Editing a nanobody against an archaeal PRC-barrel protein

The target is a PRC-barrel domain-containing protein from Archaea.

Target sequence: MAKDEPIKSKALFNKVVITNKGYRLGDVDNIIFVVQTGELIKLVLTNQSAYAINLDLEKENGKSVIPYNTIINVGDYIIVDEQKLKEKIF

Starting nanobody sequence: EVQLVESGGGLVQPGGSLRLSCAASGRTSSIKLVGWFRQAPGQEREFVALINGKTDFTDYSDSAKGRFTISRDNAKNTVYLQMNSLKPEDTGVYFCAARSEDGSSPPYWGQGTQVTVSS

The two are predicted to dock like this:
Amino acid sequence: MAKDEPIKSKALFNKVVITNKGYRLGDVDNIIFVVQTGELIKLVLTNQSAYAINLDLEKENGKSVIPYNTIINVGDYIIVDEQKLKEKIF
Amino acid sequence: EVQLVESGGGLVQPGGSLRLSCAASGRTSSIKLVGWFRQAPGQEREFVALINGKTDFTDYSDSAKGRFTISRDNAKNTVYLQMNSLKPEDTGVYFCAARSEDGSSPPYWGQGTQVTVSS
Repeated sequence: MAKDEPIKSKALFNKVVITNKGYRLGDVDNIIFVVQTGELIKLVLTNQSAYAINLDLEKENGKSVIPYNTIINVGDYIIVDEQKLKEKIF
Repeated sequence: EVQLVESGGGLVQPGGSLRLSCAASGRTSSIKLVGWFRQAPGQEREFVALINGKTDFTDYSDSAKGRFTISRDNAKNTVYLQMNSLKPEDTGVYFCAARSEDGSSPPYWGQGTQVTVSS
């Protein structure tokens, strides 16, 4: 997050999550944050793609999650650094 | 517990080939995802290739795609990285890593094997 301008959490919900190489991962179902600081930690996915399933992403309550620090951009889509994501799987 | 041992590294000229092996022992039936990583001196460890042991799905970094092939031999509990058309920038220590199905265990890492591509 290079910009400190706030956004409403609902703006993230249902956004499509894709990698910077164009592979769809899924849709944002929920967010996980630290209540005391407001720090966003993870995005929870629903409707995950076959690509995302094959990566065997970390799970929260049975749903795949994306570490927030792998996100490159939040616009009409959420764009994730594919290389960094694969490195963080291990 | 799972132990991983890499082998097959060495010194090779540019354009040459090497095949790395990652032999797994211990409770290997729990392993689902195996990856290869490399680290050059003074650089961060970077992803090279992965294979999903349940689906045989494979994926590669941009630098590896087209030149490297990850594969496995379940009978030997071994994952291979075939490296062709090697370049000096491929020089580094290559590590294999494995993740269990349950995801609650930390990943297992091997000790690494040195690959040097030099004229």

All structures here are computer models, and every effect on binding is predicted from them rather than measured.

The first mutant changes the binder's Gly35 to Glu and Phe57 to Tyr. Gly35, in CDR1, grazes target Phe90, while Phe57, in CDR2, rests against target Tyr51 and Asn54. Is the pair predicted to be affinity-enhancing, affinity-reducing or affinity-neutral?

Result: Strongly affinity-reducing, with no reliable bound model. A charge beside the target's Phe90 ring may be costly, though either edit could be responsible.

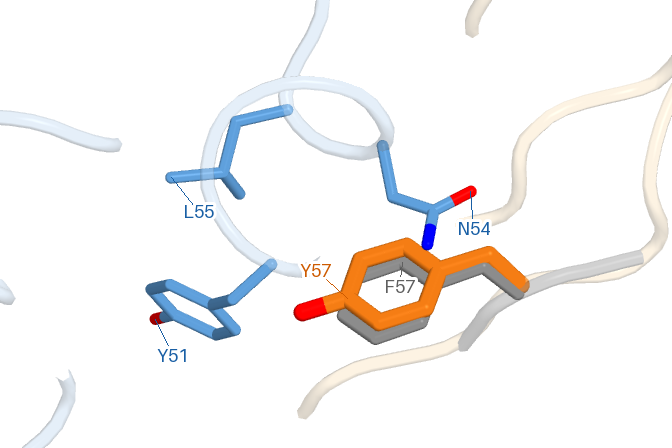
Phe57 to Tyr overlaid on the parent's pose, with the old side chain gray, the new one orange, and target Tyr51, Asn54 and Leu55 blue. Dashes in these pictures mark polar contacts in a single prediction; the discussion ignores those that don't recur across predictions.

In CDR3, the edits are Arg99 to Asp and Ser100 to His. Arg99 forms a salt bridge with target Asp56, hydrogen-bonds to the target backbone and lies against target Ile89 and Phe90; Ser100 brushes Asp56. Is the expected effect on binding a gain, a loss or neutral?

Result: A large loss, and no convincing pose emerges. Repulsion between the new Asp99 and target Asp56 is a plausible cause.

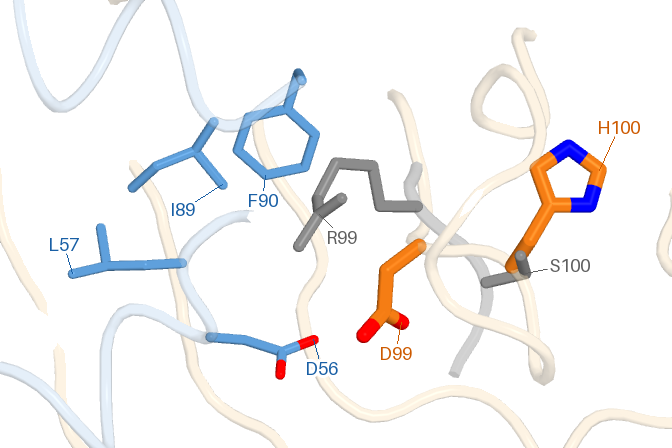
Arg99 to Asp and Ser100 to His, with target Asp56, Leu57, Ile89 and Phe90.

Further along CDR3, a mutant changes Asp102 to Gly and Ser104 to Asn. Neither original residue touches the target consistently. How is it predicted to fare against the parent sequence?

Result: It fares better and becomes the parent sequence. The Gly102 backbone hydrogen-bonds to target Asp56, and Asn104 lightly touches target Glu58 and Lys59. Shedding a negative charge and gaining flexibility may let CDR3 approach this acidic loop.

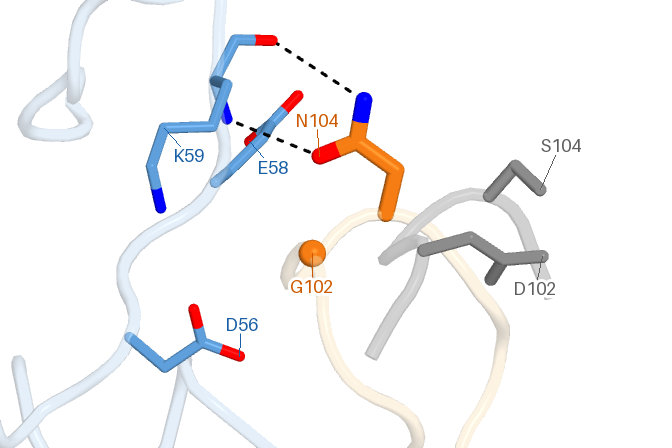
Asp102 to Gly and Ser104 to Asn, with target Asp56, Glu58 and Lys59.

Next come Lys32 to Leu in CDR1 and Ser100 to Pro in CDR3. Lys32 lies against target Asp56 and forms a salt bridge with it, while Ser100 only grazes it. Can this mutant out-bind the parent sequence in the prediction?

Result: Yes, it can, and both edits are kept. Leu32 still contacts target Asp56, and Pro100 retains the light touch. The salt bridge appears dispensable, and proline may steady the loop, but the two contributions cannot be separated.

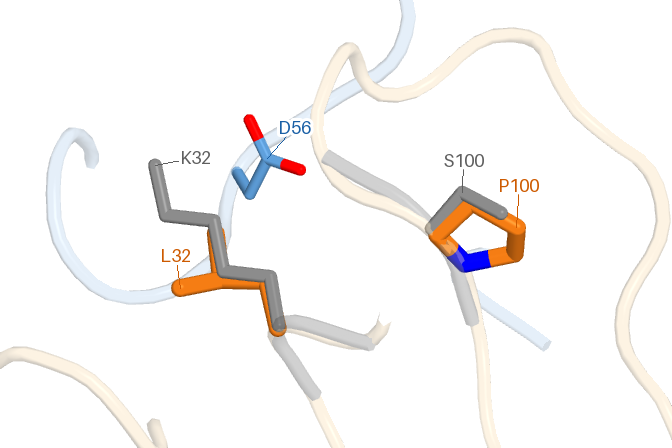
Lys32 to Leu and Ser100 to Pro, with target Asp56.

Another mutant pairs Leu50 to Glu in CDR2 with Asn104 to Gln. Leu50 sits against target Lys86 and Phe90, and Asn104 now hydrogen-bonds to the backbone of target Lys59. True or false: the edits are predicted to impair recognition?

Result: True, severely, and the modelled binder finds no dependable pose. Despite target Lys86 nearby, burying a carboxylate beside Phe90 probably costs more than a charge pair could repay.

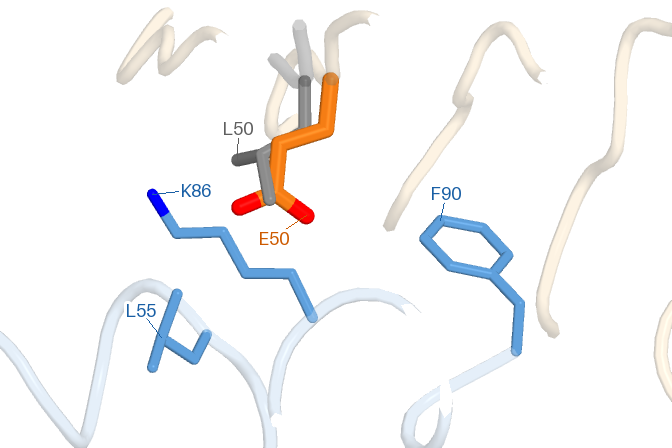
Leu50 to Glu, with target Leu55, Lys86 and Phe90.

Consider Gly53 to Leu in CDR2 with Arg99 to Lys. Gly53 has no stable target contact. Arg99 touches target Asp56, Ile89 and Phe90, holding Asp56 by a salt bridge and a hydrogen bond to its backbone. Does the pair help predicted binding, hurt it or leave it unchanged?

Result: It helps, and both edits join the parent sequence. Lys99 keeps target Ile89 and Phe90 but releases Asp56, and Leu53 makes no lasting contact. These contacts do not explain the gain.

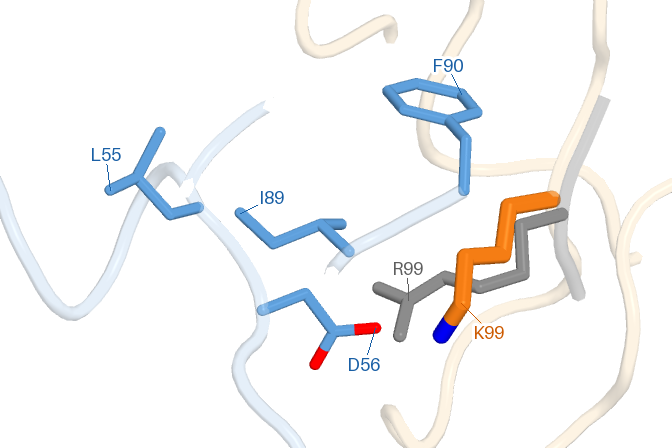
Arg99 to Lys, with target Leu55, Asp56, Ile89 and Phe90.

The next edits are Leu33 to Asn in CDR1 and Asp59 to Val in CDR2. Leu33 touches target Asp56 and Phe90. Asp59 hydrogen-bonds to target Tyr51 and pairs with Lys86, although it lies near the target's acidic Glu82. Are the edits expected to enhance, reduce or preserve affinity?

Result: They reduce it. Asn33 hydrogen-bonds to the backbone of target Asn54 and Leu55 but leaves Phe90, while Val59 touches target Tyr51 and Lys86 without polar bonds. Either sacrifice could outweigh the new contacts.

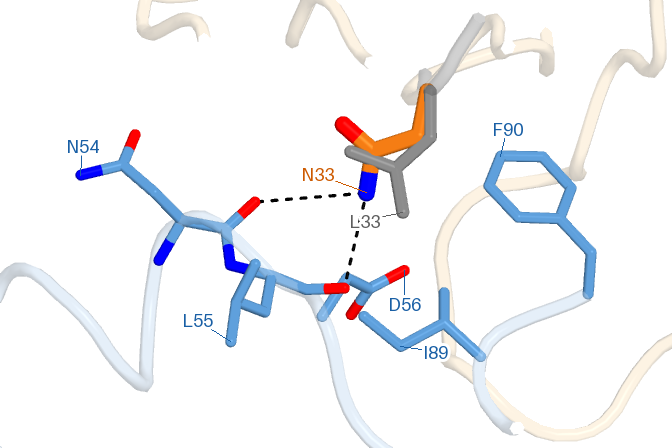
Leu33 to Asn, with target Asn54, Leu55, Asp56 and Phe90.

A mutant combines Gly35 to Trp with Thr55 to His in CDR2. Gly35 just reaches target Phe90, and Thr55 hydrogen-bonds to target Asn54. Would you label its predicted binding a gain, a loss or neutral?

Result: A large loss, with no trustworthy pose. Tryptophan probably takes up room that target Phe90 needs, and histidine may add to the damage.

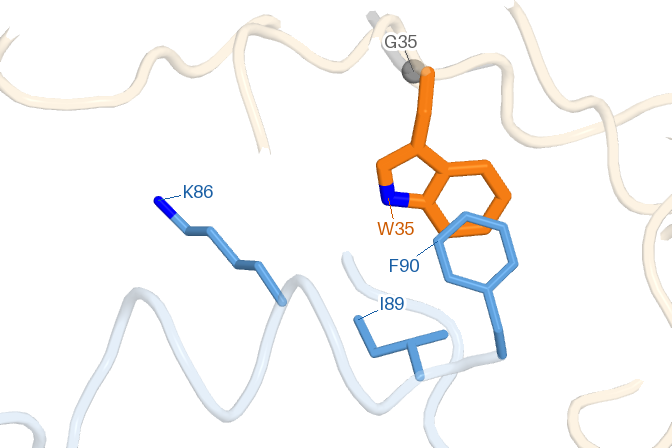
Gly35 to Trp, with target Lys86, Ile89 and Phe90.

At the same binder positions, facing target Phe90 and Asn54, the edits are now Gly35 to Pro and Thr55 to Ser. How does this mutant fare in the model?

Result: About equally, so the parent sequence stays. Pro35 rests on target Phe90, though binder Ala97 loses its contact with that ring. Ser55 keeps the hydrogen bond to target Asn54, suggesting that either small hydroxyl side chain can serve.

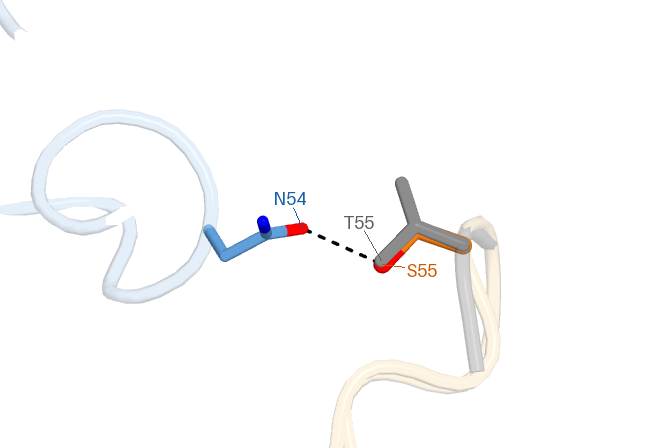
Thr55 to Ser, with target Asn54.

Within CDR2, a mutant changes Asn52 to Ser and Phe57 to Tyr. Asn52 hydrogen-bonds to the backbone of target Asn54, and Phe57 lies against target Tyr51 and Asn54. Is it predicted to out-bind the parent sequence?

Result: No, it falls far short. Ser52 makes no consistent contact, and Tyr57 keeps target Asn54 but loses Tyr51. Serine may be too short, and the tyrosine hydroxyl may shift the ring.

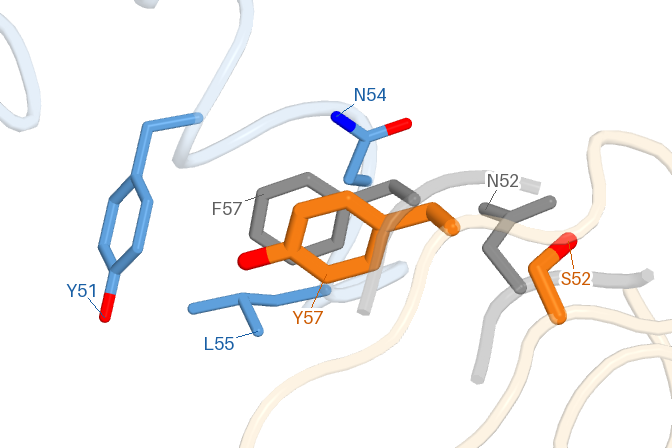
Phe57 to Tyr and Asn52 to Ser, with target Tyr51, Asn54 and Leu55.

Now take Leu32 to Phe and Phe57 to Arg. Leu32 contacts target Asp56, and Phe57 contacts target Tyr51 and Asn54. True or false: modelled recognition would change?

Result: True, it would be badly impaired. Phe32 still meets target Asp56, but Arg57 touches only target Asn54. Losing the aromatic contact with Tyr51 seems the likelier cause.

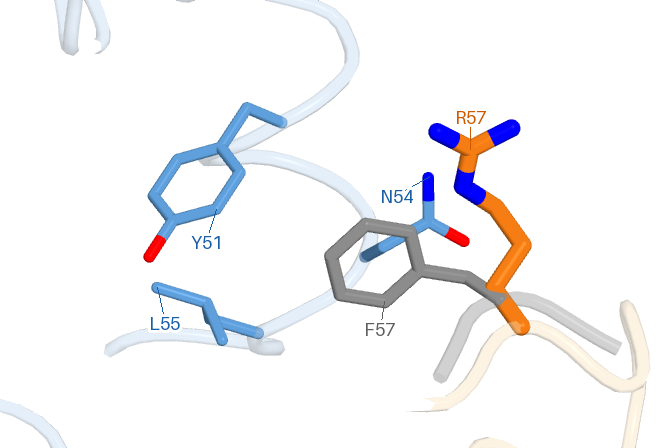
Phe57 to Arg, with target Tyr51, Asn54 and Leu55.

Another mutant carries Leu33 to Arg and Asn104 to Ser. Leu33 sits against target Asp56 and Phe90, and Asn104 bonds to the backbone of target Lys59. How would you rate the predicted effect: helps, hurts or neutral?

Result: It hurts greatly. Arg33 adds a salt bridge to target Asp56 and hydrogen bonds to the target backbone, but Ser104 disengages and binder Gly103 loses its bond to Asp56. The long arginine may gain its contacts at the expense of CDR3.

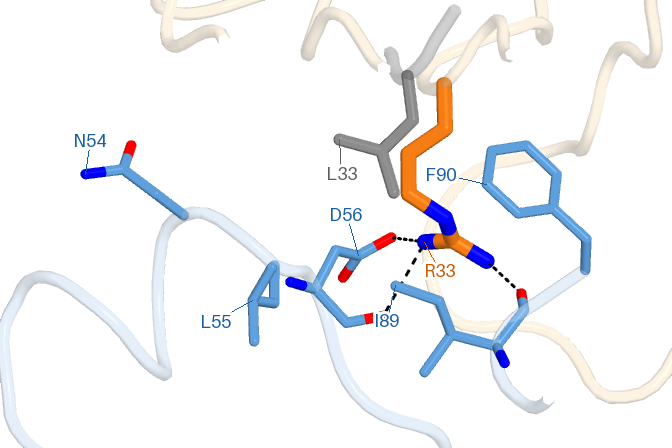
Leu33 to Arg, with target Asp56, Ile89 and Phe90.

Gly35 to Phe comes with Pro107 to Ile in CDR3. Gly35 skims target Phe90, and Pro107 presses against it. Is the pair computed to be affinity-enhancing, affinity-reducing or affinity-neutral?

Result: Strongly affinity-reducing. Both new side chains touch target Phe90, but binder Leu33 loses that ring, and binder Leu50 loses target Leu55 and Lys86. The added bulk probably overfills the pocket.

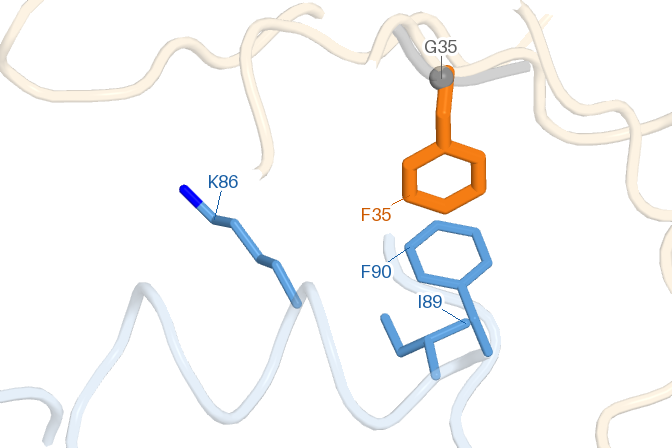
Gly35 to Phe, with target Lys86, Ile89 and Phe90.

The next mutant changes Phe57 to Asn and Pro100 to Asn. Phe57 leans on target Tyr51 and Asn54, while Pro100 brushes target Asp56. Is the binding prediction a gain, a loss or neutral?

Result: A large loss. Asn100 keeps the light touch, but Asn57 contacts only target Asn54. As with tyrosine and arginine here, contact with target Tyr51 disappears, which suggests that it matters.

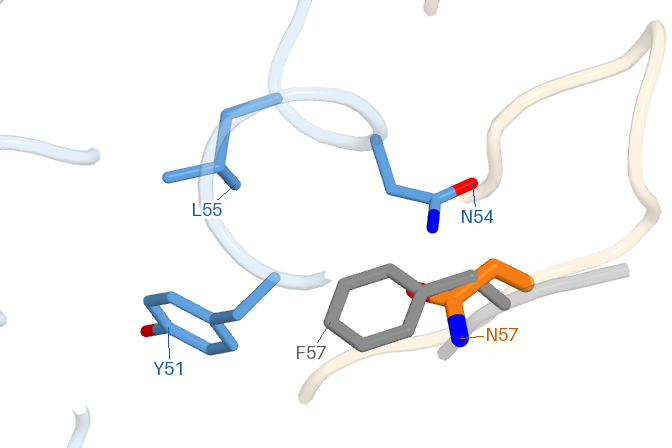
Phe57 to Asn, with target Tyr51, Asn54 and Leu55.

In CDR3, Pro100 to Ser accompanies Gly102 to Val. Pro100 grazes target Asp56, and the Gly102 backbone hydrogen-bonds to it. How is this mutant expected to fare against the parent sequence?

Result: It fares worse. Ser100 still grazes target Asp56, but both Val102 and binder Gly103 lack the backbone bonds to it. A branched side chain may disfavor the turn that glycine allows.

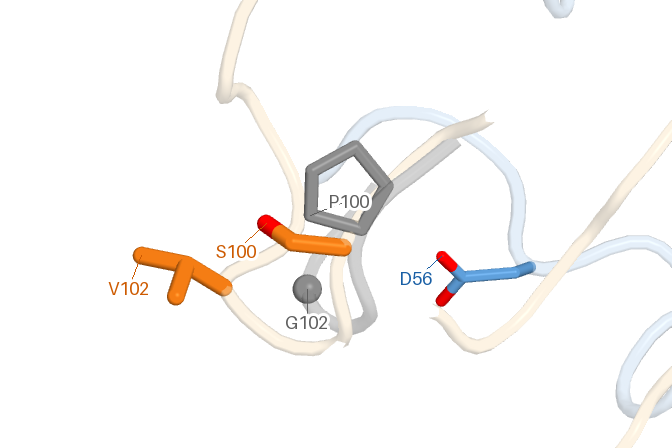
Gly102 to Val and Pro100 to Ser, with target Asp56.

Consider Gly103 to Asp and Asn104 to Glu. The Gly103 backbone bonds to target Asp56, and Asn104 bonds to the backbone of target Lys59. Can this mutant out-bind the parent sequence in the model?

Result: No, it falls short. Asp103 takes over the bond to target Lys59 but leaves Asp56, and Glu104 has no stable partner. Extra negative charge may suit this acidic target loop poorly.

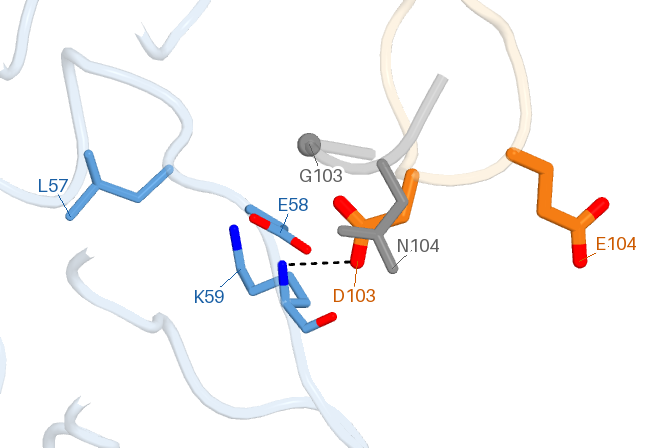
Gly103 to Asp and Asn104 to Glu, with the parent overlaid on the new pose beside target Leu57, Glu58 and Lys59.

The same binder residues, bonded to target Asp56 and Lys59, receive the edits Gly103 to Val and Asn104 to Gln. True or false: predicted recognition would stay steady?

Result: False, it would be impaired. Val103 loses contact, and Gln104 rests on target Glu58 instead. Binder Lys99 gains bonds to target Asp56, but these apparently do not replace the loop's former hold.

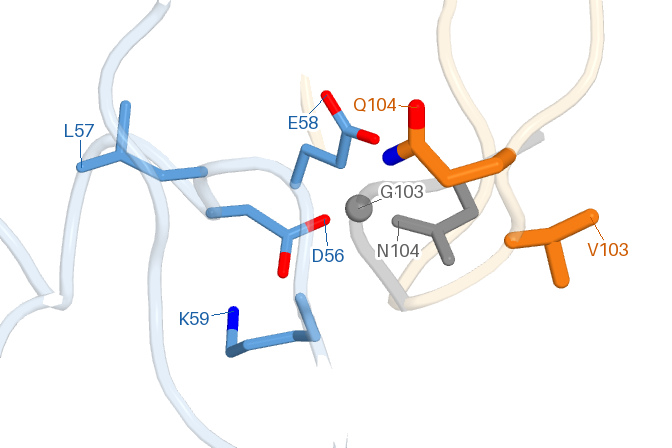
Asn104 to Gln and Gly103 to Val, with target Asp56, Leu57, Glu58 and Lys59.

The best design carries Lys32 to Leu, Gly53 to Leu, Arg99 to Lys, Ser100 to Pro, Asp102 to Gly and Ser104 to Asn. It is predicted to bind far better than the starting nanobody, and its interface is modelled with confidence.

Final sequence: EVQLVESGGGLVQPGGSLRLSCAASGRTSSILLVGWFRQAPGQEREFVALINLKTDFTDYSDSAKGRFTISRDNAKNTVYLQMNSLKPEDTGVYFCAAKPEGGNSPPYWGQGTQVTVSS

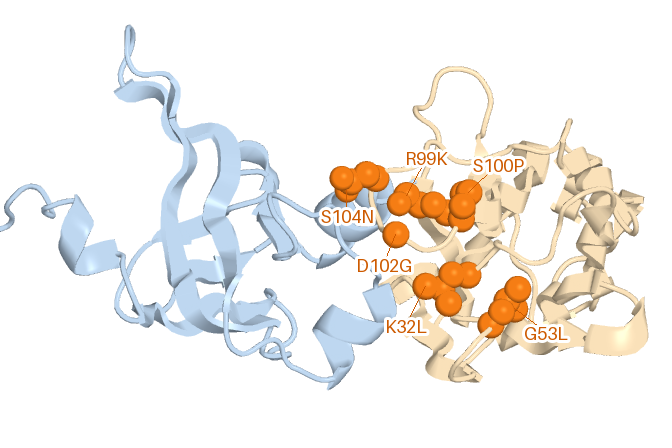
The final complex, with the target pale blue, the binder pale orange and the side chains that differ from the start as orange spheres.

The predictions favor a binder that surrounds target Phe90 with nonpolar surface, supplied by Leu33, Ala97, Pro107, probably the carbon chain of Lys99, and framework Phe37 and Trp109. Binder position 35 does best small, and positions 33 and 50 as leucine. Along the target's helices, the favored binder keeps Phe57 against target Tyr51, Asn52 and a small hydroxyl residue at 55 bonded to target Asn54, and Asp59 paired with target Lys86. Framework Phe47 meets target Gln83, Lys86 and Glu87, and framework Asp62 pairs with target Lys21, though neither position is tested.

Facing the target loop from Asp56 to Lys59, the models prefer binder Leu32, Pro100, glycines at 102 and 103, and Asn104, with hydrogen bonds involving backbone atoms rather than extra salt bridges. Because the edits come in pairs, each single-residue preference is an inference. Taken together, the predictions argue against crowding target Phe90, burying new charges beside it, replacing binder Phe57, or putting acidic or branched residues in place of the CDR3 glycines.